# Designing a minibinder for MurR

The target is MurR, an HTH-type transcriptional regulator from Lachnospiraceae; the sequence shown may cover only part of the protein.

Target sequence: MEMDIIMQIEKHYLSMTKKQRQVADYIKENIDTMSFITLKEMSKELGITEITILNACKVLGYNSFNEVKYEVRKYINVNRRMALYRQNDFFNISLPEYELSDKERLLTEICMEERGLMDEYARNFDSRHIMEAARLFLEYSKIILCGRGMSHILCQWLASDLAGVQIPSMITNPELNESVFATLPAIKADTLLVAVSFPDYYFMTEQIARYAKKKGARVLSITDSPEAEVAQYADMLLTVRSTTRMFMNTASAPMALINLLVSAIKIESGVGEGSIGKEFGKLFV

Starting binder: MQEKQEEFLTFADVENVGDLTDAQDNLAFLVWLYLSAKVNSLTDEEREIYDKAKDIMERLFES

This is the structural model for those sequences.
């Protein structure tokens, strides 16, 4: 029984105070822009204290304003993808001929959500921009990858792929003090710092990216939104949405971005001399 | 060694953040970063150190 943000508002509306209802009404009326507004901006626009807005979020069943923003983003993503599925046969999934149970239908919809993240990324794909990002990995001999949780897993995947093209990298796990202490002195002007940060954004990753930029390192940020703080410190920004009804972040589209980035690195180095593909071709005829 | 450690560990004499070594920058950043994570539970001694590190980091980020 998963309830979206709109259903939660409807469920709790009559039990909310007058000011809390103003918050709920604002969310519904501004659903398309909610993900870009800050708590302070909303407070100012409504004439309602930040504490009151946070209390409204709690009444709706959410622990923070950022959680509400992510639930709004999730709601929009679901509705947008379902509309696209209706309008474009290319994106339709072949459904089974037998009757689905409610749980089986829900899982099918979740499958469509995962595909929808990939379809959205593909529709907006900018190969020139990815090729520009790939060139950074060839320009810099010192590469540091930083991320927590899912973003740490993405860093490990990227590092593994980079090793496959003989590009060494170091990983900073910002949740581990010793990892940060060991890698921070290496952040200099000769460094490419790849900051991977997805909701709920991690303060340490954001500030490491900020500090790296101040030390003259080149910062490549990978995140879900140009509004993320880590985007503000980026010399280059790659975005991919990752929210589904079941996960604040699912790895499917973010992992595809990493695979495309590494594919671009292989292509760019293959245009240059001594490409790995050419060397392997010589060994296997 | 003692003079180098005192300069490395103290922010009291920082008139120009451009004069800090990389090691001093890193230390100020680490102190600020980790004390920020518990800013609501700092002891008085930690607060004093935090305020100095914060001032250095704000000036560094703005310079």
């Amino acid at each position: 029984m998963e309830m979206d943000i709109i259903m939660q508002i409807e469920k709790h509306y009559l039990s909310m105070t007058k000011k809390q209802r103003q918050v709920a009404d604002y969310i519904k009326e501004n659903i398309d822009t909610m993900s870009f507004i800050t708590l302070k901006e909303m407070s100012k626009e409504l004439g309602i204290t930040e504490i009151t807005i946070l209390n409204a979020c709690k009444v709706l069943g959410y622990n923070s304003f950022n959680e509400v923003k992510y639930e709004v983003r999730k709601y929009i993503n679901v509705n947008r993808r379902m509309a696209l599925y209706r309008q474009n046969d290319f994106f339709n999934i072949s459904l089974p001929e037998y009757e689905l149970s409610d749980k089986e239908r829900l899982l099918t919809e979740i499958c469509m959500e995962e595909r929808g993240l990939m379809d959205e990324y593909a529709r907006n794909f900018d190969s020139r921009h990815i090729m520009e990002a790939a060139r950074l990995f060839l320009e810099y001999s010192k590469i540091i990858l930083c991320g927590r949780g899912m973003s740490h897993i993405l860093c490990q995947w990227l590092a593994s792929d980079l090793a496959g093209v003989q590009i060494p990298s170091m990983i900073t796990n910002p949740e581990l003090n010793e990892s940060v202490f060991a890698t921070l002195p290496a952040i200099k002007a000769d460094t490419l710092l790849v900051a991977v940060s997805f909701p709920d954004y991690y303060f340490m990753t954001e500030q490491i990216a900020r500090y790296a930029k101040k030390k003259g390192a080149r910062v490549l940020s990978i995140t879900d939104s140009p509004e993320a703080e880590v985007a503000q410190y980026a010399d280059m920004l790659l975005t991919v949405r990752s929210t589904t009804r079941m996960f604040m972040n699912t790895a499917s589209a973010p992992m595809a971005l990493i695979n495309l980035l590494v594919s671009a690195i292989k292509i760019e180095s293959g245009v240059g001399e001594g490409s790995i593909g050419k060397e392997f071709g010589k060994l296997f005829v | 060694m003692q003079e180098k450690q005192e300069e490395f560990l103290t922010f009291a004499d920082v008139e120009n953040v451009g004069d800090l070594t990389d090691a001093q920058d890193n230390l100020a950043f680490l102190v600020w970063l980790y004390l920020s994570a518990k800013v609501n539970s700092l002891t008085d001694e930690e607060r004093e150190i935090y305020d100095k590190a914060k001032d250095i980091m704000e000036r560094l980020f703005e310079s």

The site is a helical surface with a hydrophobic stretch, including F181, L184, F203, M204, I208 and Y211, bordered by the positively charged R210, K214 and K215. The 63-residue binder starts with its helices 2 and 3 against this surface. Throughout, residues numbered above 63 belong to the target and the rest to the binder.

All structures and binding effects here come from computation and would need testing in the laboratory. Each variant is compared with the parent, the best design so far, which stays in place unless a replacement is named.

## The central face and helix 1

What does F29W do in helix 2?

Prediction: This variant is expected to be a much weaker binder. In the parent, F29 nestles among target L184, Q207, I208 and Y211. With tryptophan, no reliable bound arrangement emerges, suggesting that the larger ring does not fit.

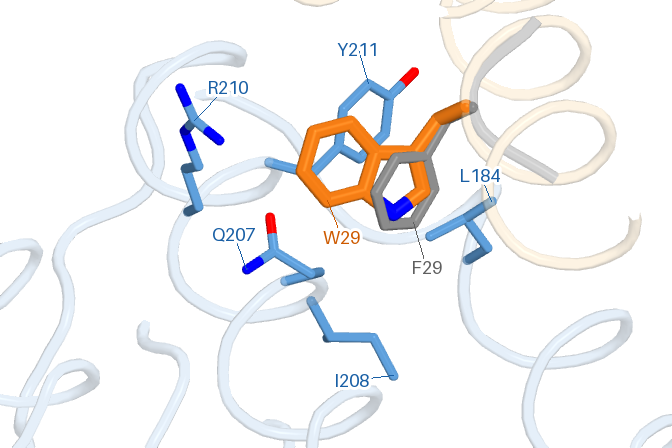
F29W overlaid on the parent's pose near target L184, Q207, I208 and Y211, with the old side chain gray, the new one orange and target residues blue. Only one of the repeated predictions is pictured each time, with dashes for its possible hydrogen bonds; a bond that most other predictions lack is treated as absent in the text.

How does L30Q/Y34E/F61H fare across helices 2 and 3?

Prediction: A much weaker binder is expected. The parent's L30 lies against F181 and L184, Y34 touches M204 and hydrogen-bonds to N177, and F61 rests on R210, Y211 and K214. The variant cannot be placed with confidence. Making these side chains more polar probably sacrifices hydrophobic packing, though their separate effects are unknown.

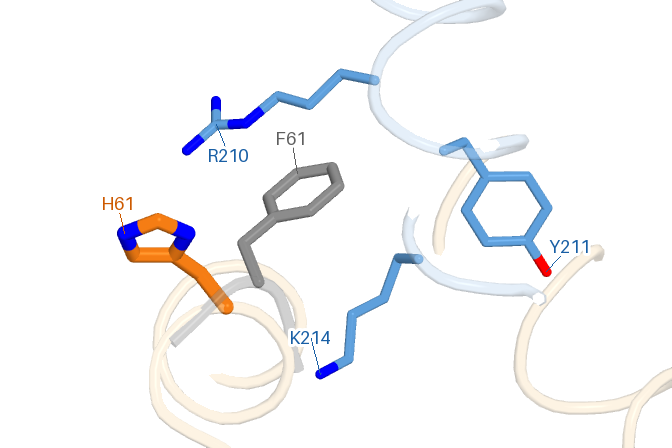
F61H overlaid on the parent's pose near target R210, Y211 and K214.

What follows from Q5F in helix 1?

Prediction: The variant is expected to be a much stronger binder. Neither glutamine nor phenylalanine here touches the target consistently. Binder K4 gains contact with F181, while Y34 loses its hydrogen bond to N177 and its contact with M204. These shifts do not readily explain the gain, which may be indirect. Q5F is carried forward in the new parent.

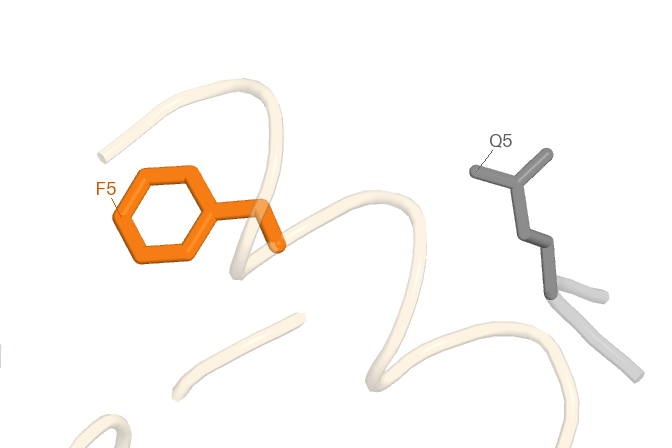
Q5F with the old binder overlaid on the variant's pose and no target residue near enough to draw.

## Around F181, Y211 and K215

What happens with N26D/L30F/F61M?

Prediction: Together, these mutations are expected to give a stronger binder. D26 keeps asparagine's hydrogen bonds to Y211, touches L184 and forms a salt bridge with K215, while D22 and D25 lose theirs. F30 extends leucine's contact with F181 to N177 and V180, and L27 now meets F181 too. M61 retains phenylalanine's partners, R210, Y211 and K214. Broader packing and the new charge could each help, but neither is tested alone. This variant becomes the parent.

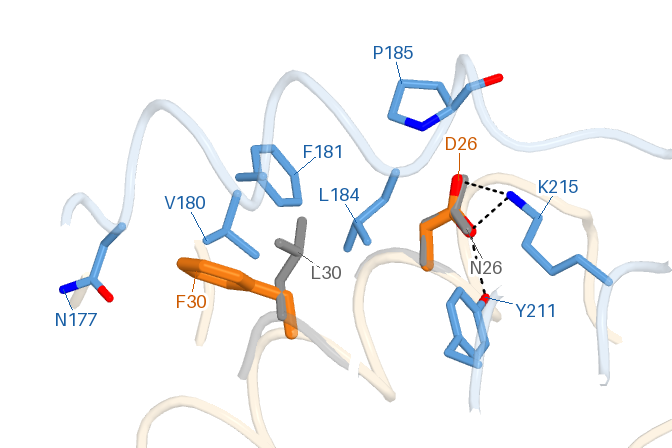
N26D and L30F beside target N177, V180, F181, L184, Y211 and K215.

How does L60F affect binding from helix 3?

Prediction: Here a stronger binder is expected. L60 offers a backbone hydrogen bond to K214. F60 preserves it and also lies against Y211, K214 and K215, plausibly because a broad ring suits tyrosine and the hydrocarbon stems of lysines. The K215 salt bridges shift from D26 back to D22 and D25. L60F joins the parent.

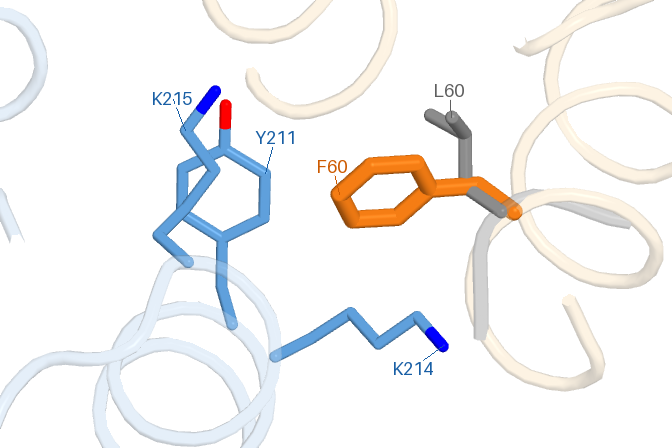
L60F near target Y211, K214 and K215, with the old binder overlaid on the variant's pose.

## Along helix 2

What comes of A37Q?

Prediction: This variant is expected to bind about as well as the parent. Alanine only grazes M204, whereas glutamine settles against it and hydrogen-bonds to N177. The cost of immobilizing and desolvating a flexible polar side chain may cancel the benefit. The parent keeps A37.

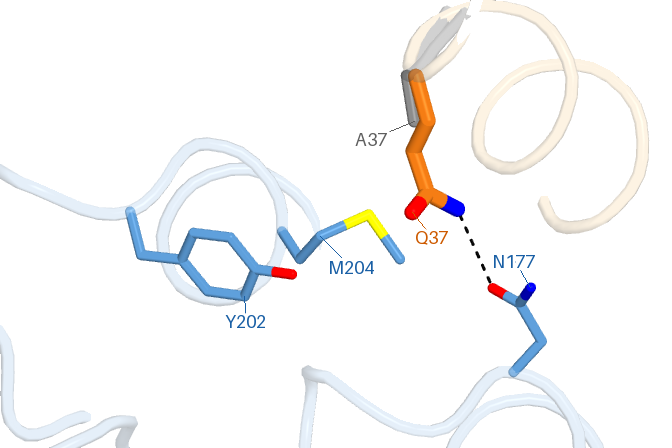
A37Q beside target N177, Y202 and M204.

What is the effect of L33I?

Prediction: Isoleucine is expected to make a weaker binder. L33 spans F203, M204 and Q207, but I33 reaches only M204. The two side chains are isomers, so shape probably matters: isoleucine branches closer to the backbone.

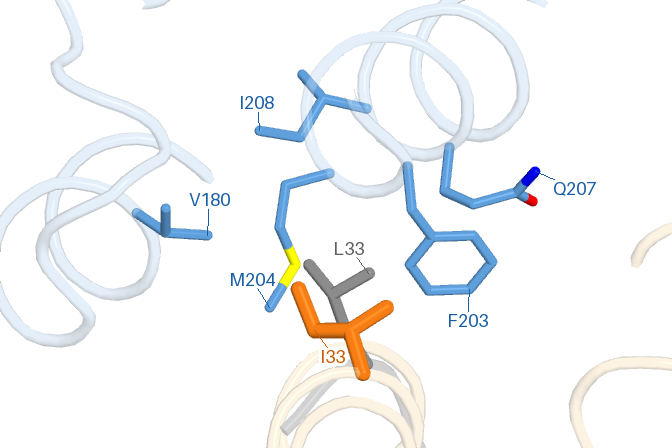
L33I beside target F203, M204 and Q207.

Where does L27F/F29Y/F30M lead?

Prediction: This combination is expected to be a much weaker binder. F27 loses leucine's contact with F181. Y29 hydrogen-bonds to Q207 and still touches Y211, but leaves L184 and I208. M30 keeps F181 and trades N177 and V180 for L184. At K215, D26 again replaces D22 and D25. New hydrogen bonds apparently fail to repay the lost packing, although no single mutation can be blamed.

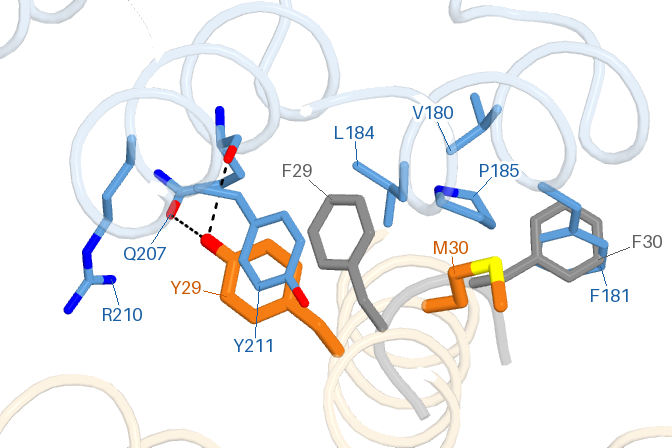
F29Y and F30M near target V180, F181, L184, Q207 and Y211.

How does the design respond to S36W?

Prediction: The expected result is a weaker binder. Serine touches F203, and tryptophan adds M204. Elsewhere, D25 comes to rest on Y211 and S63 gains a hydrogen bond to K214, but L27 leaves F181 and M61 leaves K214. The bulky ring may shift the binder enough to loosen distant packing.

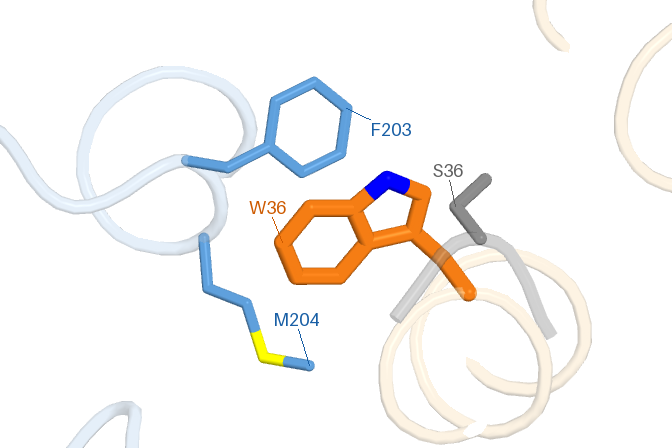
S36W beside target F203 and M204.

## Helix 3 and the neighboring face of helix 2

What does M61E do?

Prediction: Glutamate is expected to yield a weaker binder. M61 lies against R210, Y211 and K214. E61 forms a salt bridge with R210 and a backbone hydrogen bond to K214, but no longer packs against Y211 or K214. Even beside positive charges, nonpolar coverage seems to be worth more at this position.

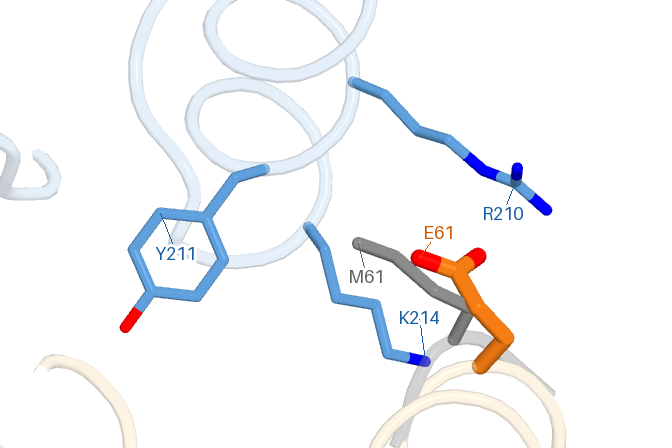
M61E beside target R210, Y211 and K214.

What about M61L?

Prediction: This variant, too, is expected to be a weaker binder. Leucine keeps R210 and K214 but misses Y211, while S63 gains a hydrogen bond to K214. Glutamate and leucine both lose Y211, suggesting that methionine's reach matters as well as its hydrophobicity.

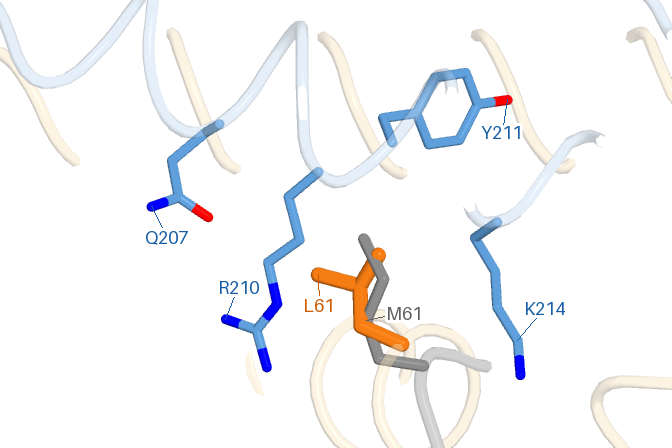
M61L beside target Q207, R210, Y211 and K214.

What happens with D26W/W32N/F60D?

Prediction: These mutations are expected to produce a much weaker binder. In the parent, D26 hydrogen-bonds to Y211, W32 covers F203 and Q207, and F60 rests on Y211, K214 and K215. The variant has no dependable bound structure. Crowding at position 26 and the loss of aromatic surface at 32 and 60 are all possible causes.

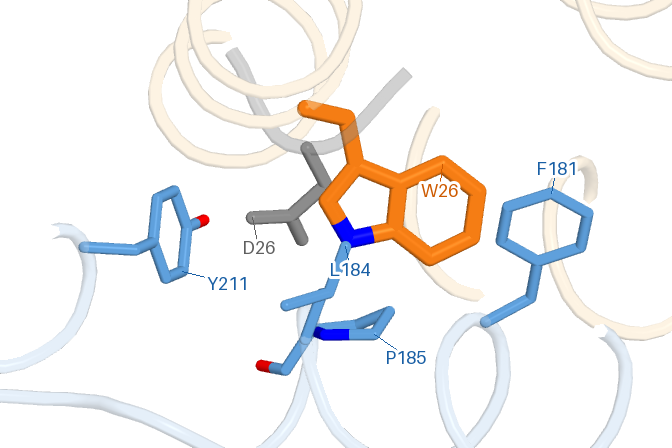
D26W near target F181, L184, P185 and Y211.

How does E62D fare at the end of helix 3?

Prediction: Binding is expected to be essentially unchanged. E62 just brushes K214, and the shorter aspartate has no lasting contact. Both are acidic, and the position appears peripheral. The parent keeps E62.

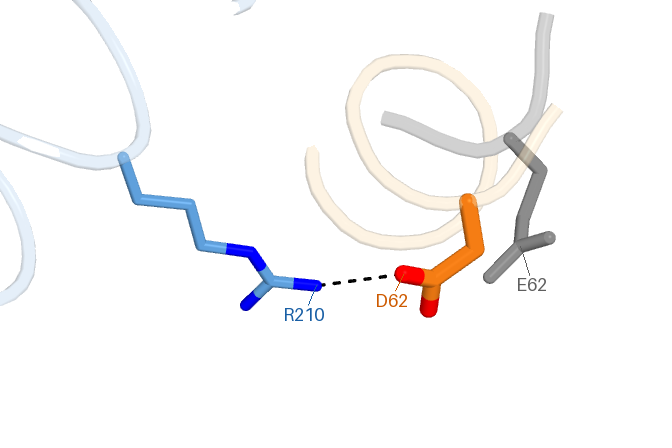
E62D near target R210.

## Helix 2 from D22 to L33

What does F29W do in the current parent?

Prediction: Once again, it is expected to be a much weaker binder. F29 still sits among L184, Q207, I208 and Y211, and tryptophan again leaves the complex without a credible arrangement. The same result in both backgrounds supports a size limit here.

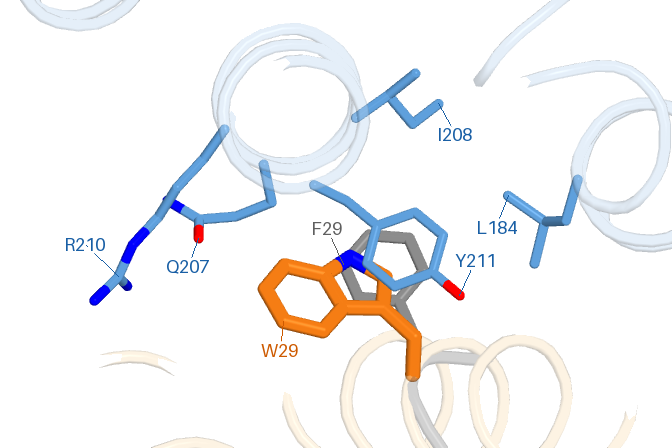
F29W overlaid on the parent's pose near target L184, Q207, I208 and Y211.

What follows from L33F?

Prediction: A weaker binder is expected. Phenylalanine keeps M204 but exchanges F203 and Q207 for V180 and I208, and L27 loses F181. Isoleucine also gives up F203 and Q207, so leucine's ability to reach them is a likely advantage.

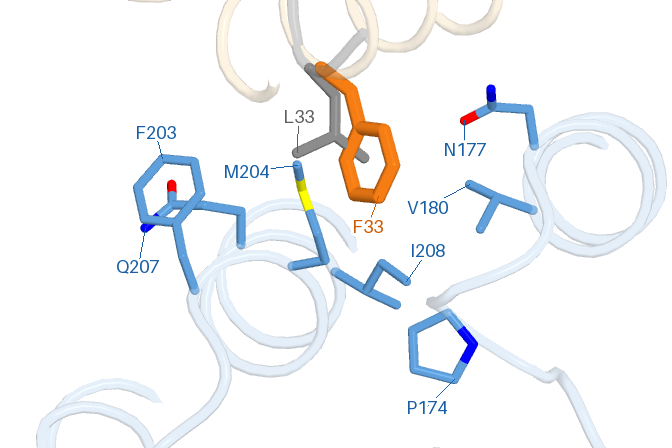
L33F among target V180, F203, M204, Q207 and I208.

How does D22G/L27V/M61Q perform?

Prediction: The variant is expected to be a much weaker binder. G22 cannot form aspartate's salt bridge with K215 and only skims Y211. D25 also loses its bridge, though D26 gains one. V27 still touches F181, while Q61 hydrogen-bonds to R210 but leaves Y211 and K214. That loss echoes the other replacements of M61, and glycine may destabilize the helix, but the contributions cannot be separated.

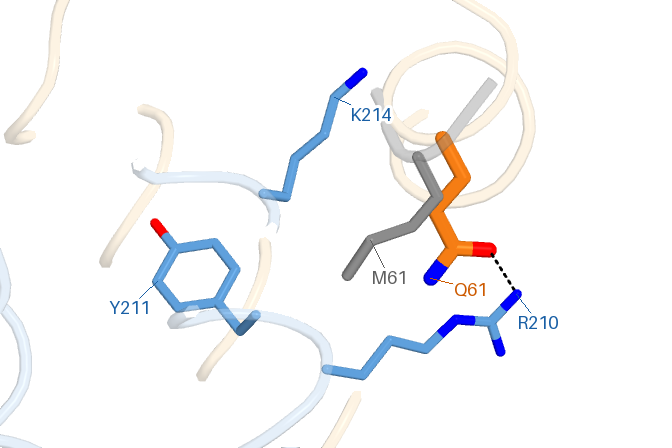
M61Q beside target R210, Y211 and K214.

What is the effect of D26S?

Prediction: Serine is expected to give a weaker binder. It keeps L184 and the backbone hydrogen bond to Y211 and adds P185, but lacks aspartate's other hydrogen bond to Y211. Nearby contacts rearrange: F30 gains L184, L27 loses F181 and L33 loses F203. Aspartate may hold this part of the interface in better alignment.

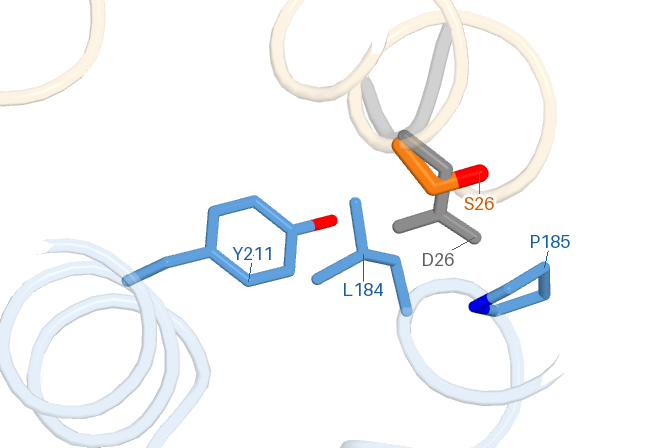
D26S beside target L184, P185 and Y211.

## What this target wants

The best design overall carries Q5F/N26D/L30F/L60F/F61M. It has a confidently modelled interface and is expected to be a much stronger binder than the starting design.

Final binder: MQEKFEEFLTFADVENVGDLTDAQDDLAFFVWLYLSAKVNSLTDEEREIYDKAKDIMERFMES

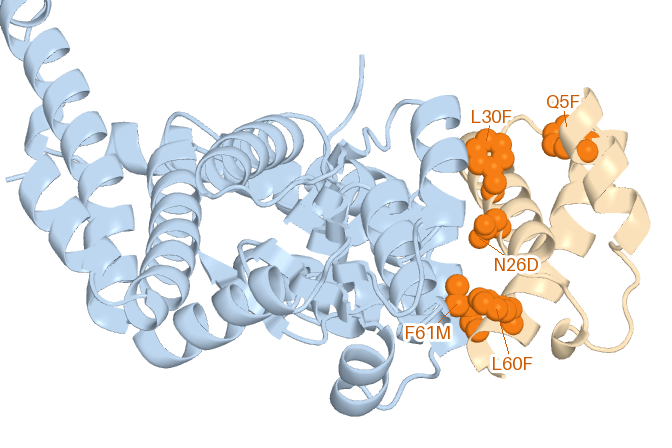
The final complex, with the target pale blue, the binder pale orange and side chains that differ from the start shown as orange spheres.

The predictions favor a closely fitted hydrophobic face on helix 2. Phenylalanine suits position 29, among L184, Q207, I208 and Y211, and leucine suits position 33, across F203, M204 and Q207. L27 and F30 cover F181, and W32 covers F203, although these binder positions are only tested in combination. On helix 3, the predictions prefer an aromatic ring at 60 and a long nonpolar side chain at 61, both reaching Y211.

At the polar edge, aspartate is favored over serine at 26 for hydrogen bonding to Y211, with acidic D22 and D25 facing K215. F5 is also favored, for reasons its contacts leave unclear, while positions 37 and 62 tolerate the mutations tried.

The predictions argue against tryptophan at 29 or 36, isoleucine or phenylalanine at 33, and giving up packing around Y211 in exchange for a hydrogen bond or salt bridge.